A lone histidine stands out at the site considered here, on a CheW-like domain-containing protein from Sphingomonas. The rest of this surface mixes valines and other hydrophobic side chains with a loop bearing an arginine and a serine, and a helix carrying an aspartate. The binder is a 64-residue miniprotein. All structures and binding effects below come from modelling, and none has been tested in an experiment.

Target sequence: MNGTLNLVAHLGGCGLLIEATRVDSVVDVDTLVPVPGVSPAVLGLAAMRSRVATVIDARRLLGLPAAAAATATGRAVVTAVDGHLYAIAVDTLEDVARFEIEPVPPGMSAVSQVVCGVAEGEGETLLALDIDRLIAAVDGHVNVKLTPADPCRGGQNNG

Starting binder: SKIVKISFEAEEDGKTYYNDLYATEDGKLIPKLEQYDENGEEVPIESLYMLKQVAEKAAEYFNQ

Folding the sequences together gives this model.
Amino acid sequence: MNGTLNLVAHLGGCGLLIEATRVDSVVDVDTLVPVPGVSPAVLGLAAMRSRVATVIDARRLLGLPAAAAATATGRAVVTAVDGHLYAIAVDTLEDVARFEIEPVPPGMSAVSQVVCGVAEGEGETLLALDIDRLIAAVDGHVNVKLTPADPCRGGQNNG
Amino acid sequence: SKIVKISFEAEEDGKTYYNDLYATEDGKLIPKLEQYDENGEEVPIESLYMLKQVAEKAAEYFNQ
């Protein structure tokens, strides 16, 4: 029973790991209140019964292509940082599983601002998100130059 | 359901902002959020700090 327990998600073809202890809940965002002026990574607000979360699109922070506008709603992982809820939009979710997280390789340092490690899963490299770094990157970026690399797509080189 | 307007104040950098959020009576958000400055002019929300305040105030309303 080695490794840490992580929720597996995919975003833009990239496999992601979110430490299970940081997952508040999983939701479907059906209605988004758009708030476009804060950051490219902030889509807006969503209500979840008695709670409100800021909806985050992590694609640009991971160096992934922008989503089509029609994918602004859907599956999200809810996490709390400093008493505030964030809903991290994802394309798909899988089960929670244990992974041995390795340090980010030197060739993937461009994503290290929001990724704290990597793991292997069924022929793909999975990126372990650092939730605190992710939210700090959103908070600090109004005109941020995002990382250009896409380490999760293997050898695919498209813009 | 009828649409209700939920109005609240927030502060950033010593300035007061007025925020209007809209919901149905049964608590579903309408995709509309307006912010006004002290002069009554509509201004965008441009900081995560302000957005967090709006989220907190909205959550307080839903917990009444």

In the starting model, the binder's helix lays Leu48 against target Tyr86 and Asp139, and Leu51 against target Val35, Val38 and Leu45. Binder Lys52 and Glu56 meet that histidine, His84. This design is the first running best.

## Candidate 1: A58R and F62V

With A58R and F62V together, predicted binding is sharply reduced. Both sit on the binder's helix, where Ala58 grazes target Val52 and Phe62 rests on target Ser50 and Val52. The candidate has no reliable pose. Losing the ring could cost packing, and the new arginine could be repelled by target Arg49 and Arg51, but the effects cannot be separated.

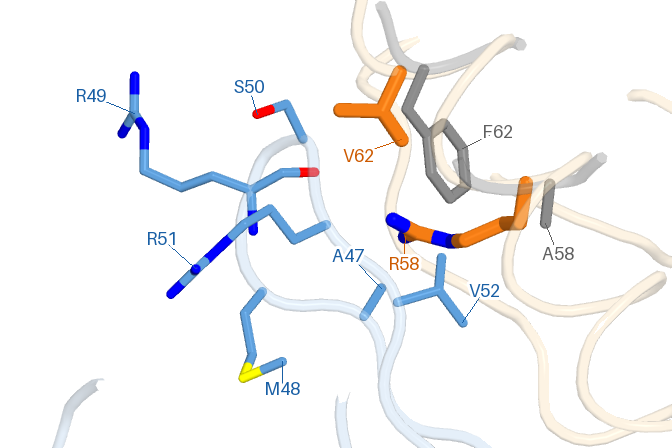
A58R and F62V overlaid on the earlier pose near target Arg49, Ser50, Arg51 and Val52, with old side chains gray, new ones orange and target residues blue. In every panel, a dashed line is a polar contact in that particular model; the text counts only contacts that most of the models share.

## Candidate 2: K32G

K32G is expected to give a weaker binder. Position 32, in the binder's third strand, only brushes target Val33 with either residue. Elsewhere, binder Leu48 gains target Val138 while binder Leu51 loses target Val38. Glycine is flexible and a poor strand former, so the cost may come from a looser scaffold.

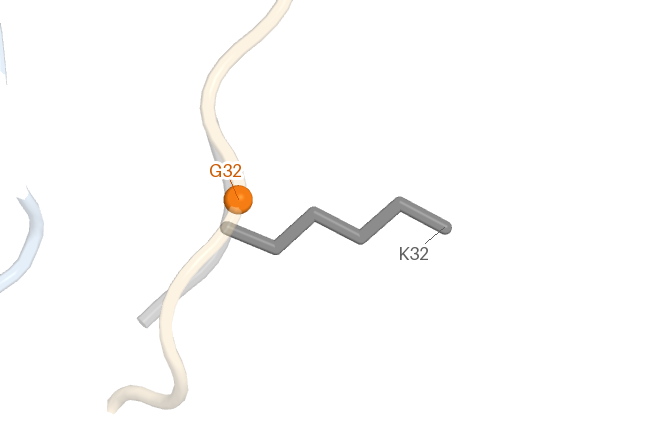
K32G, with no target residue close enough to draw.

## Candidate 3: L48R

The modelled interface deteriorates badly with L48R. Leu48 lies against target Tyr86 and Asp139, and with arginine there the binder cannot be placed with confidence. Pairing with the aspartate looks tempting, but target Val38, Ile135 and Val138 are also nearby, and burying a charge among them is probably expensive.

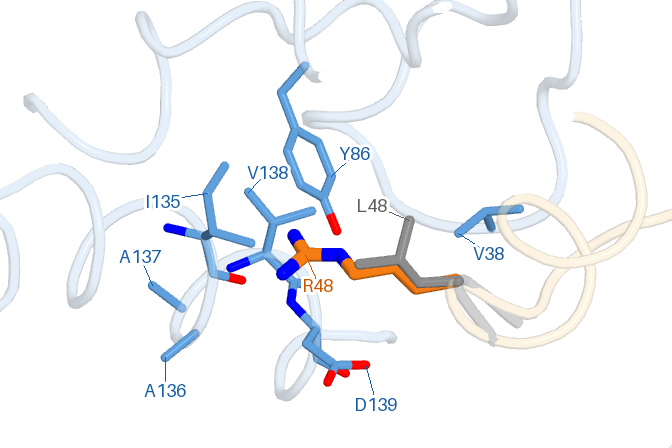
L48R overlaid on the earlier pose near target Val38, Tyr86, Ile135, Val138 and Asp139.

## Candidate 4: I30L and K32G

Combining I30L with K32G is expected to reduce affinity greatly. Binder loop position 30 skims target Val33 before and after, while Gly32 loses the lysine's faint contact with it. Such small changes do not explain the drop, though trading a β-branched residue for leucine might further unsettle the approach to the strand.

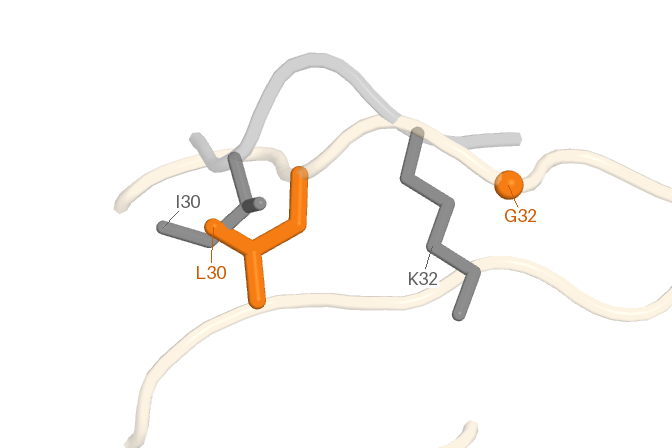
I30L and K32G, with no target residue near enough to show.

## Candidate 5: P31V and N63D

For P31V plus N63D, predicted binding is heavily reduced. Binder Pro31 sits in a loop, lightly touching target Thr31 through Pro34, and Asn63 hydrogen-bonds from the helix end to the backbone of target Ser50. No trustworthy pose emerges. Valine lacks proline's rigidity, and aspartate lacks asparagine's side-chain hydrogen-bond donor; either could matter.

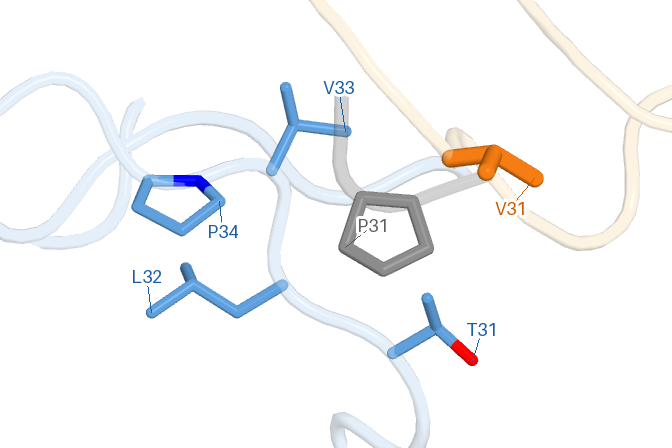
P31V overlaid on the earlier pose beside target Thr31, Leu32, Val33 and Pro34.

## Candidate 6: L48A and A55Y

The candidate carrying L48A and A55Y is expected to be a far weaker binder. Alanine trims the helix side chain that reaches target Tyr86 and Asp139, while tyrosine adds bulk where Ala55 already meets target Val52. The docking becomes uncertain, possibly through a gap at one position, crowding at the other, or both.

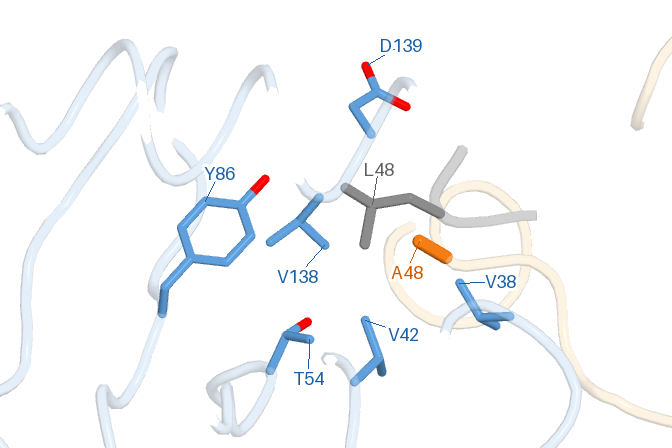
L48A overlaid on the earlier pose near target Val38, Tyr86, Val138 and Asp139.

## Candidate 7: L29F and S47L

L29F and S47L make the modelled interface deteriorate severely. Both are binder loop positions: Leu29 lies on target Val33 and Ala47, and Ser47 just reaches target Val38. No dependable pose remains. The ring may not fit, or the helix may miss a serine able to cap its start.

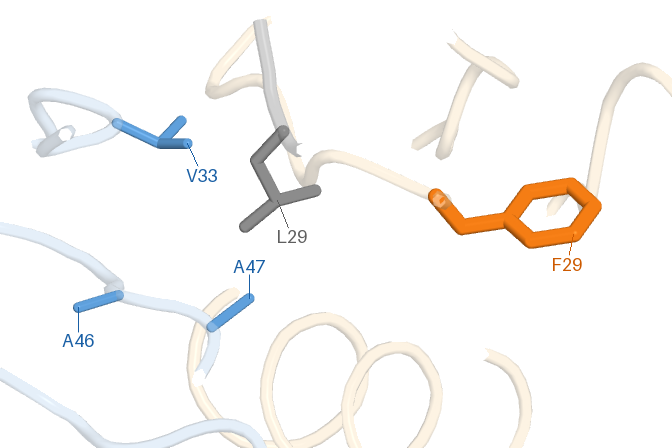
L29F overlaid on the earlier pose beside target Val33, Ala46 and Ala47.

## Candidate 8: A58Y

With A58Y, predicted binding is improved. Where alanine only grazes target Val52, tyrosine spreads across target Ala47, Ser50, Arg51 and Val52. A broad, uncharged ring plausibly suits this partly polar surface by filling space that alanine leaves open.

The rest of the binder adjusts. Leu48 gains target Val38 and Val138, and Val54 gains target Leu45, while Ile45 loses target Val35 and Phe62 loses target Ser50 and Val52. A58Y is carried forward in the new running best.

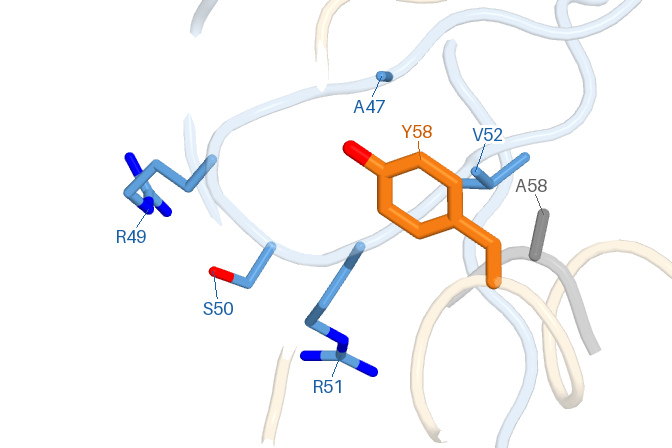
A58Y with target Ala47, Arg49, Ser50, Arg51 and Val52.

## Candidate 9: L48T

L48T is expected to reduce affinity. Threonine keeps leucine's contacts with target Val38 and Asp139 and adds a hydrogen bond to the Asp139 backbone, but it no longer reaches target Val138. Binder Lys52 gains a hydrogen bond to target Tyr86 and a salt bridge to Asp139, and binder Ile45 regains target Val35. Meanwhile, binder Tyr58 loses target Ala47, Ser50 and Arg51. The new polar bonds apparently do not repay the lost packing.

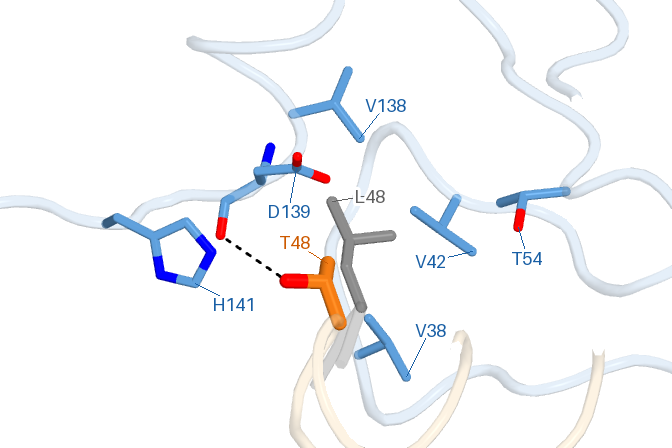
L48T near target Val38, Val42, Thr54, Val138 and Asp139.

## Candidate 10: I30L and K32G with Tyr58

When I30L and K32G are made in the current running best, the modelled interface deteriorates markedly. Leu30 skims target Val33 as isoleucine does, and Gly32 has no lasting contact. Binder Leu33 loses target Val33, binder Val54 loses target Leu45, and binder Leu29 shifts from target Ala47 to Leu45. This suggests a reseated loop and strand, which a new hydrogen bond from binder Lys52 to the target Asp82 backbone does not offset.

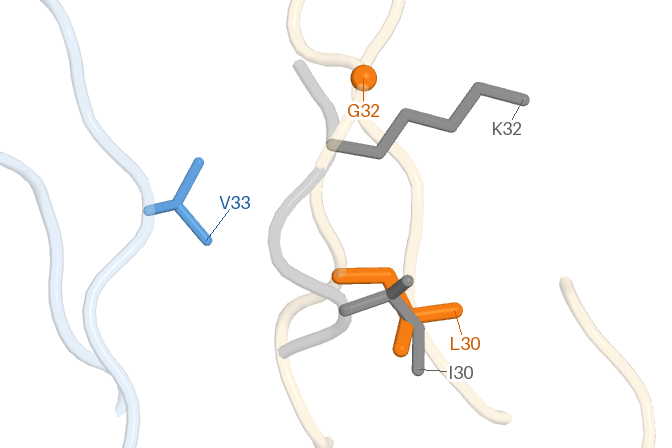
I30L and K32G beside target Val33.

## Candidate 11: K32G with Tyr58

K32G alone on this background is expected to give a much weaker binder. Glycine still brushes target Val33, but the neighbouring binder Leu33 loses it. Binder Leu29, Ile45 and Leu51 gain target Leu45, Val35 and Thr54, respectively, so the contacts offer little explanation. A destabilized strand remains a reasonable guess.

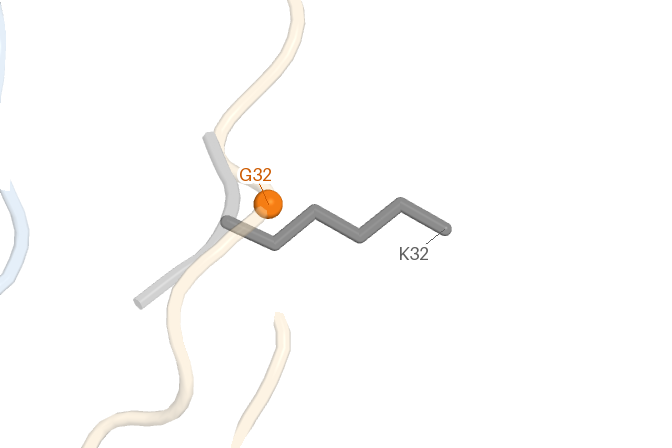
K32G with the old binder overlaid on the new pose and no target residue close enough to draw.

## Candidate 12: P31L and L51S

Predicted binding is drastically reduced by P31L with L51S. Pro31 meets the target only lightly, whereas binder Leu51 nestles among target Val35, Val38 and Leu45. The candidate finds no credible pose. A small polar serine would leave that hydrophobic patch poorly covered, making it the likelier cause, although the replacements are not isolated.

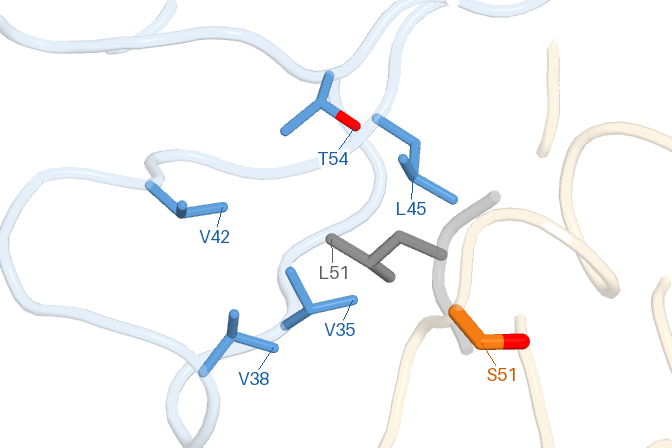
L51S overlaid on the earlier pose near target Val35, Val38, Val42, Leu45 and Thr54.

## Candidate 13: E60K

E60K is expected to reduce affinity substantially. Neither side chain at this helix position touches the target consistently. Binder Leu33 loses target Val33 and binder Leu48 loses target Val138, while binder Ile45 gains target Val35. The contacts leave the size of the drop unexplained; added positive charge may disturb the helix or sit poorly with the target's arginines.

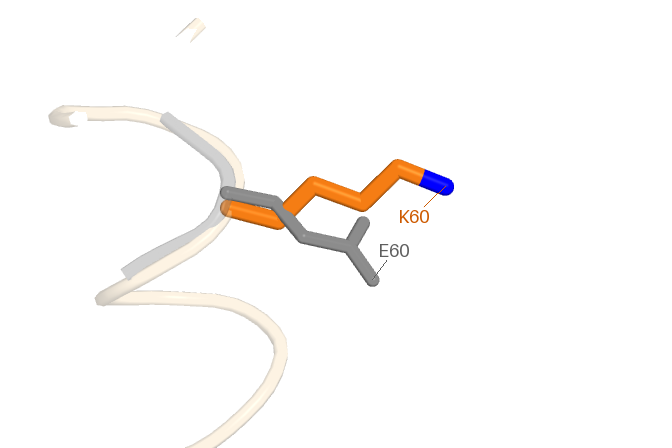
E60K, with no target residue within drawing range.

## Candidate 14: P31K and E46Y

P31K and E46Y leave predicted binding essentially unchanged. In the binder's loops, Lys31 keeps only a light touch on target Val33, and Tyr46 gives up glutamate's slight contact with target Gly37 and Val38. Binder Lys32 now rests on target Pro34, and binder Leu33 swaps its packing with target Val33 for a backbone hydrogen bond to Pro34. Binder Leu29 gains target Leu45 as binder Val54 loses it, and binder Leu48 loses target Val38. The trades seem to cancel, and the running best stays.

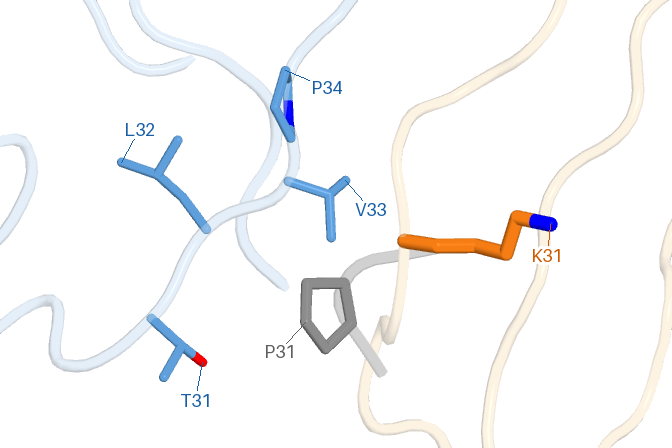
P31K beside target Thr31, Leu32, Val33 and Pro34.

## Candidate 15: N63A

The modelled interface deteriorates steeply with N63A. Alanine cannot make asparagine's hydrogen bond to the target Ser50 backbone and has no persistent contact. Binder Tyr58 also leaves target Ala47, Ser50 and Arg51 and picks up target Leu45, although binder Phe62 regains Ser50. The hydrogen bond probably holds the helix end where the tyrosine can cover the target loop.

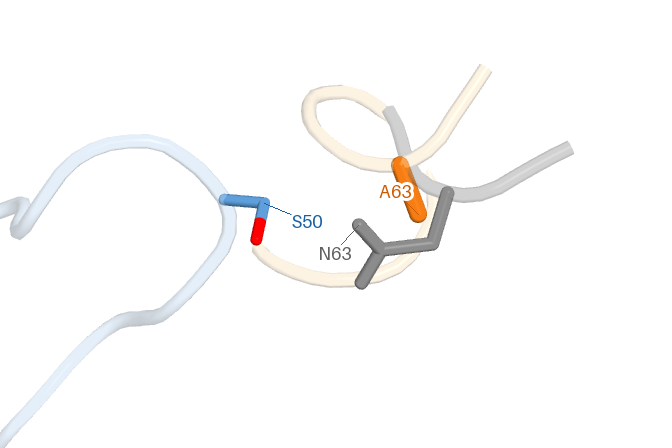
N63A beside target Ser50.

## Candidate 16: L29K and K57E

Together, L29K and K57E are expected to enhance affinity. Binder Leu29 lies against target Val33, Ala46 and Ala47, whereas lysine only grazes target Thr31 and Ala47. Binder Ile30 now settles onto target Val33 and Ala47, binder Leu33 releases Val33, and binder Gly27 forms a backbone-to-backbone hydrogen bond with target Arg49. Helix position 57 makes no sustained contact either way.

Lysine's preference for solvent may let the loop reseat, and glutamate may improve the charge balance, but neither can be credited alone. Both are carried forward in the running best.

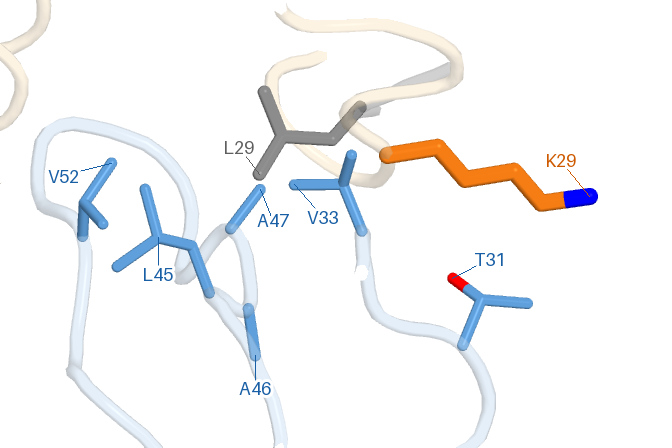
L29K near target Thr31, Val33, Leu45, Ala46, Ala47 and Val52.

## Candidate 17: I45L and F62W

With I45L and F62W, the candidate is expected to be a considerably weaker binder. Binder Ile45, in the loop before the helix, brushes target Gly37 and Val38, and binder Phe62 rests on target Ser50. The pose becomes unreliable. Tryptophan might crowd the target loop, or leucine might alter the entry into the helix.

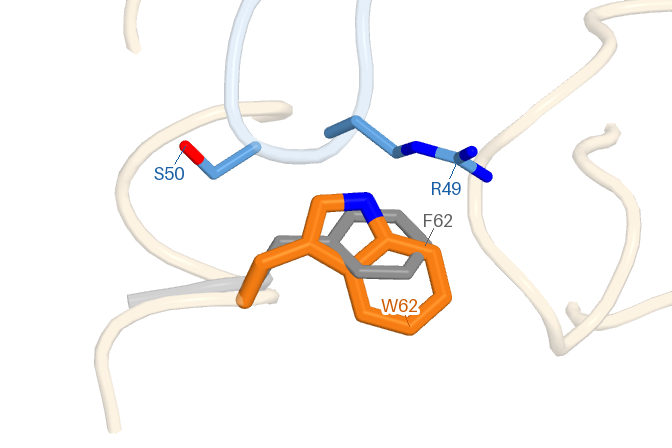
F62W overlaid on the earlier pose beside target Arg49 and Ser50.

## The resulting design

The overall best is candidate 16, which carries L29K, K57E and A58Y. Its predicted binding is greatly improved over the start, and its interface is modelled with confidence.

Final binder: SKIVKISFEAEEDGKTYYNDLYATEDGKKIPKLEQYDENGEEVPIESLYMLKQVAEEYAEYFNQ

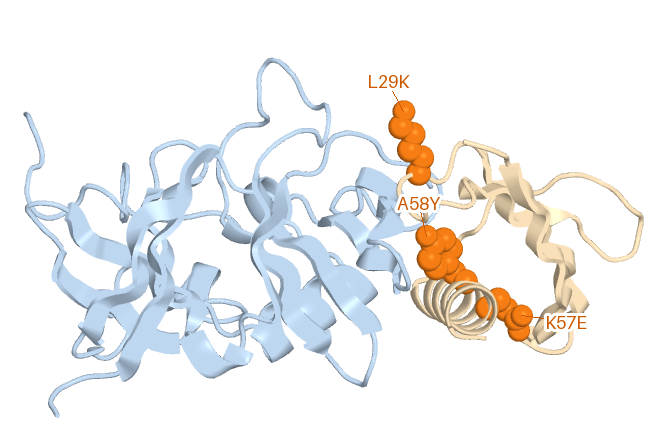
The whole final complex, with the target pale blue, the binder pale orange and side chains that differ from the start as orange spheres.

## What this target wants

The predictions favor a helix with hydrophobic anchors near its start. Binder Leu48 meets target Val38, Val138 and Asp139, and Leu51 covers target Val35, Val38 and Leu45. Further along, binder Lys52 lies against target His84, Val54 against target Leu45, and the small Ala55 against target Val52.

Near the helix end, they favor an aromatic ring and backbone hydrogen bonds. Binder Tyr58 covers target Ser50, Arg51 and Val52 and bonds to the Arg49 backbone, while binder Phe62 rests on Ser50 and Asn63 bonds to its backbone. From the binder's loop, Ile30 supplies hydrophobic contact with target Val33, Ala47 and Val52, and Gly27 pairs with the Arg49 backbone. Lys29 and Glu57 are supported only as a pair.

The models argue against arginine or threonine at binder position 48, glycine at 32, lysine at 60 and alanine at 63. Serine at 51, tyrosine at 55, and valine or tryptophan at 62 are also suspect, though each appears only alongside another replacement.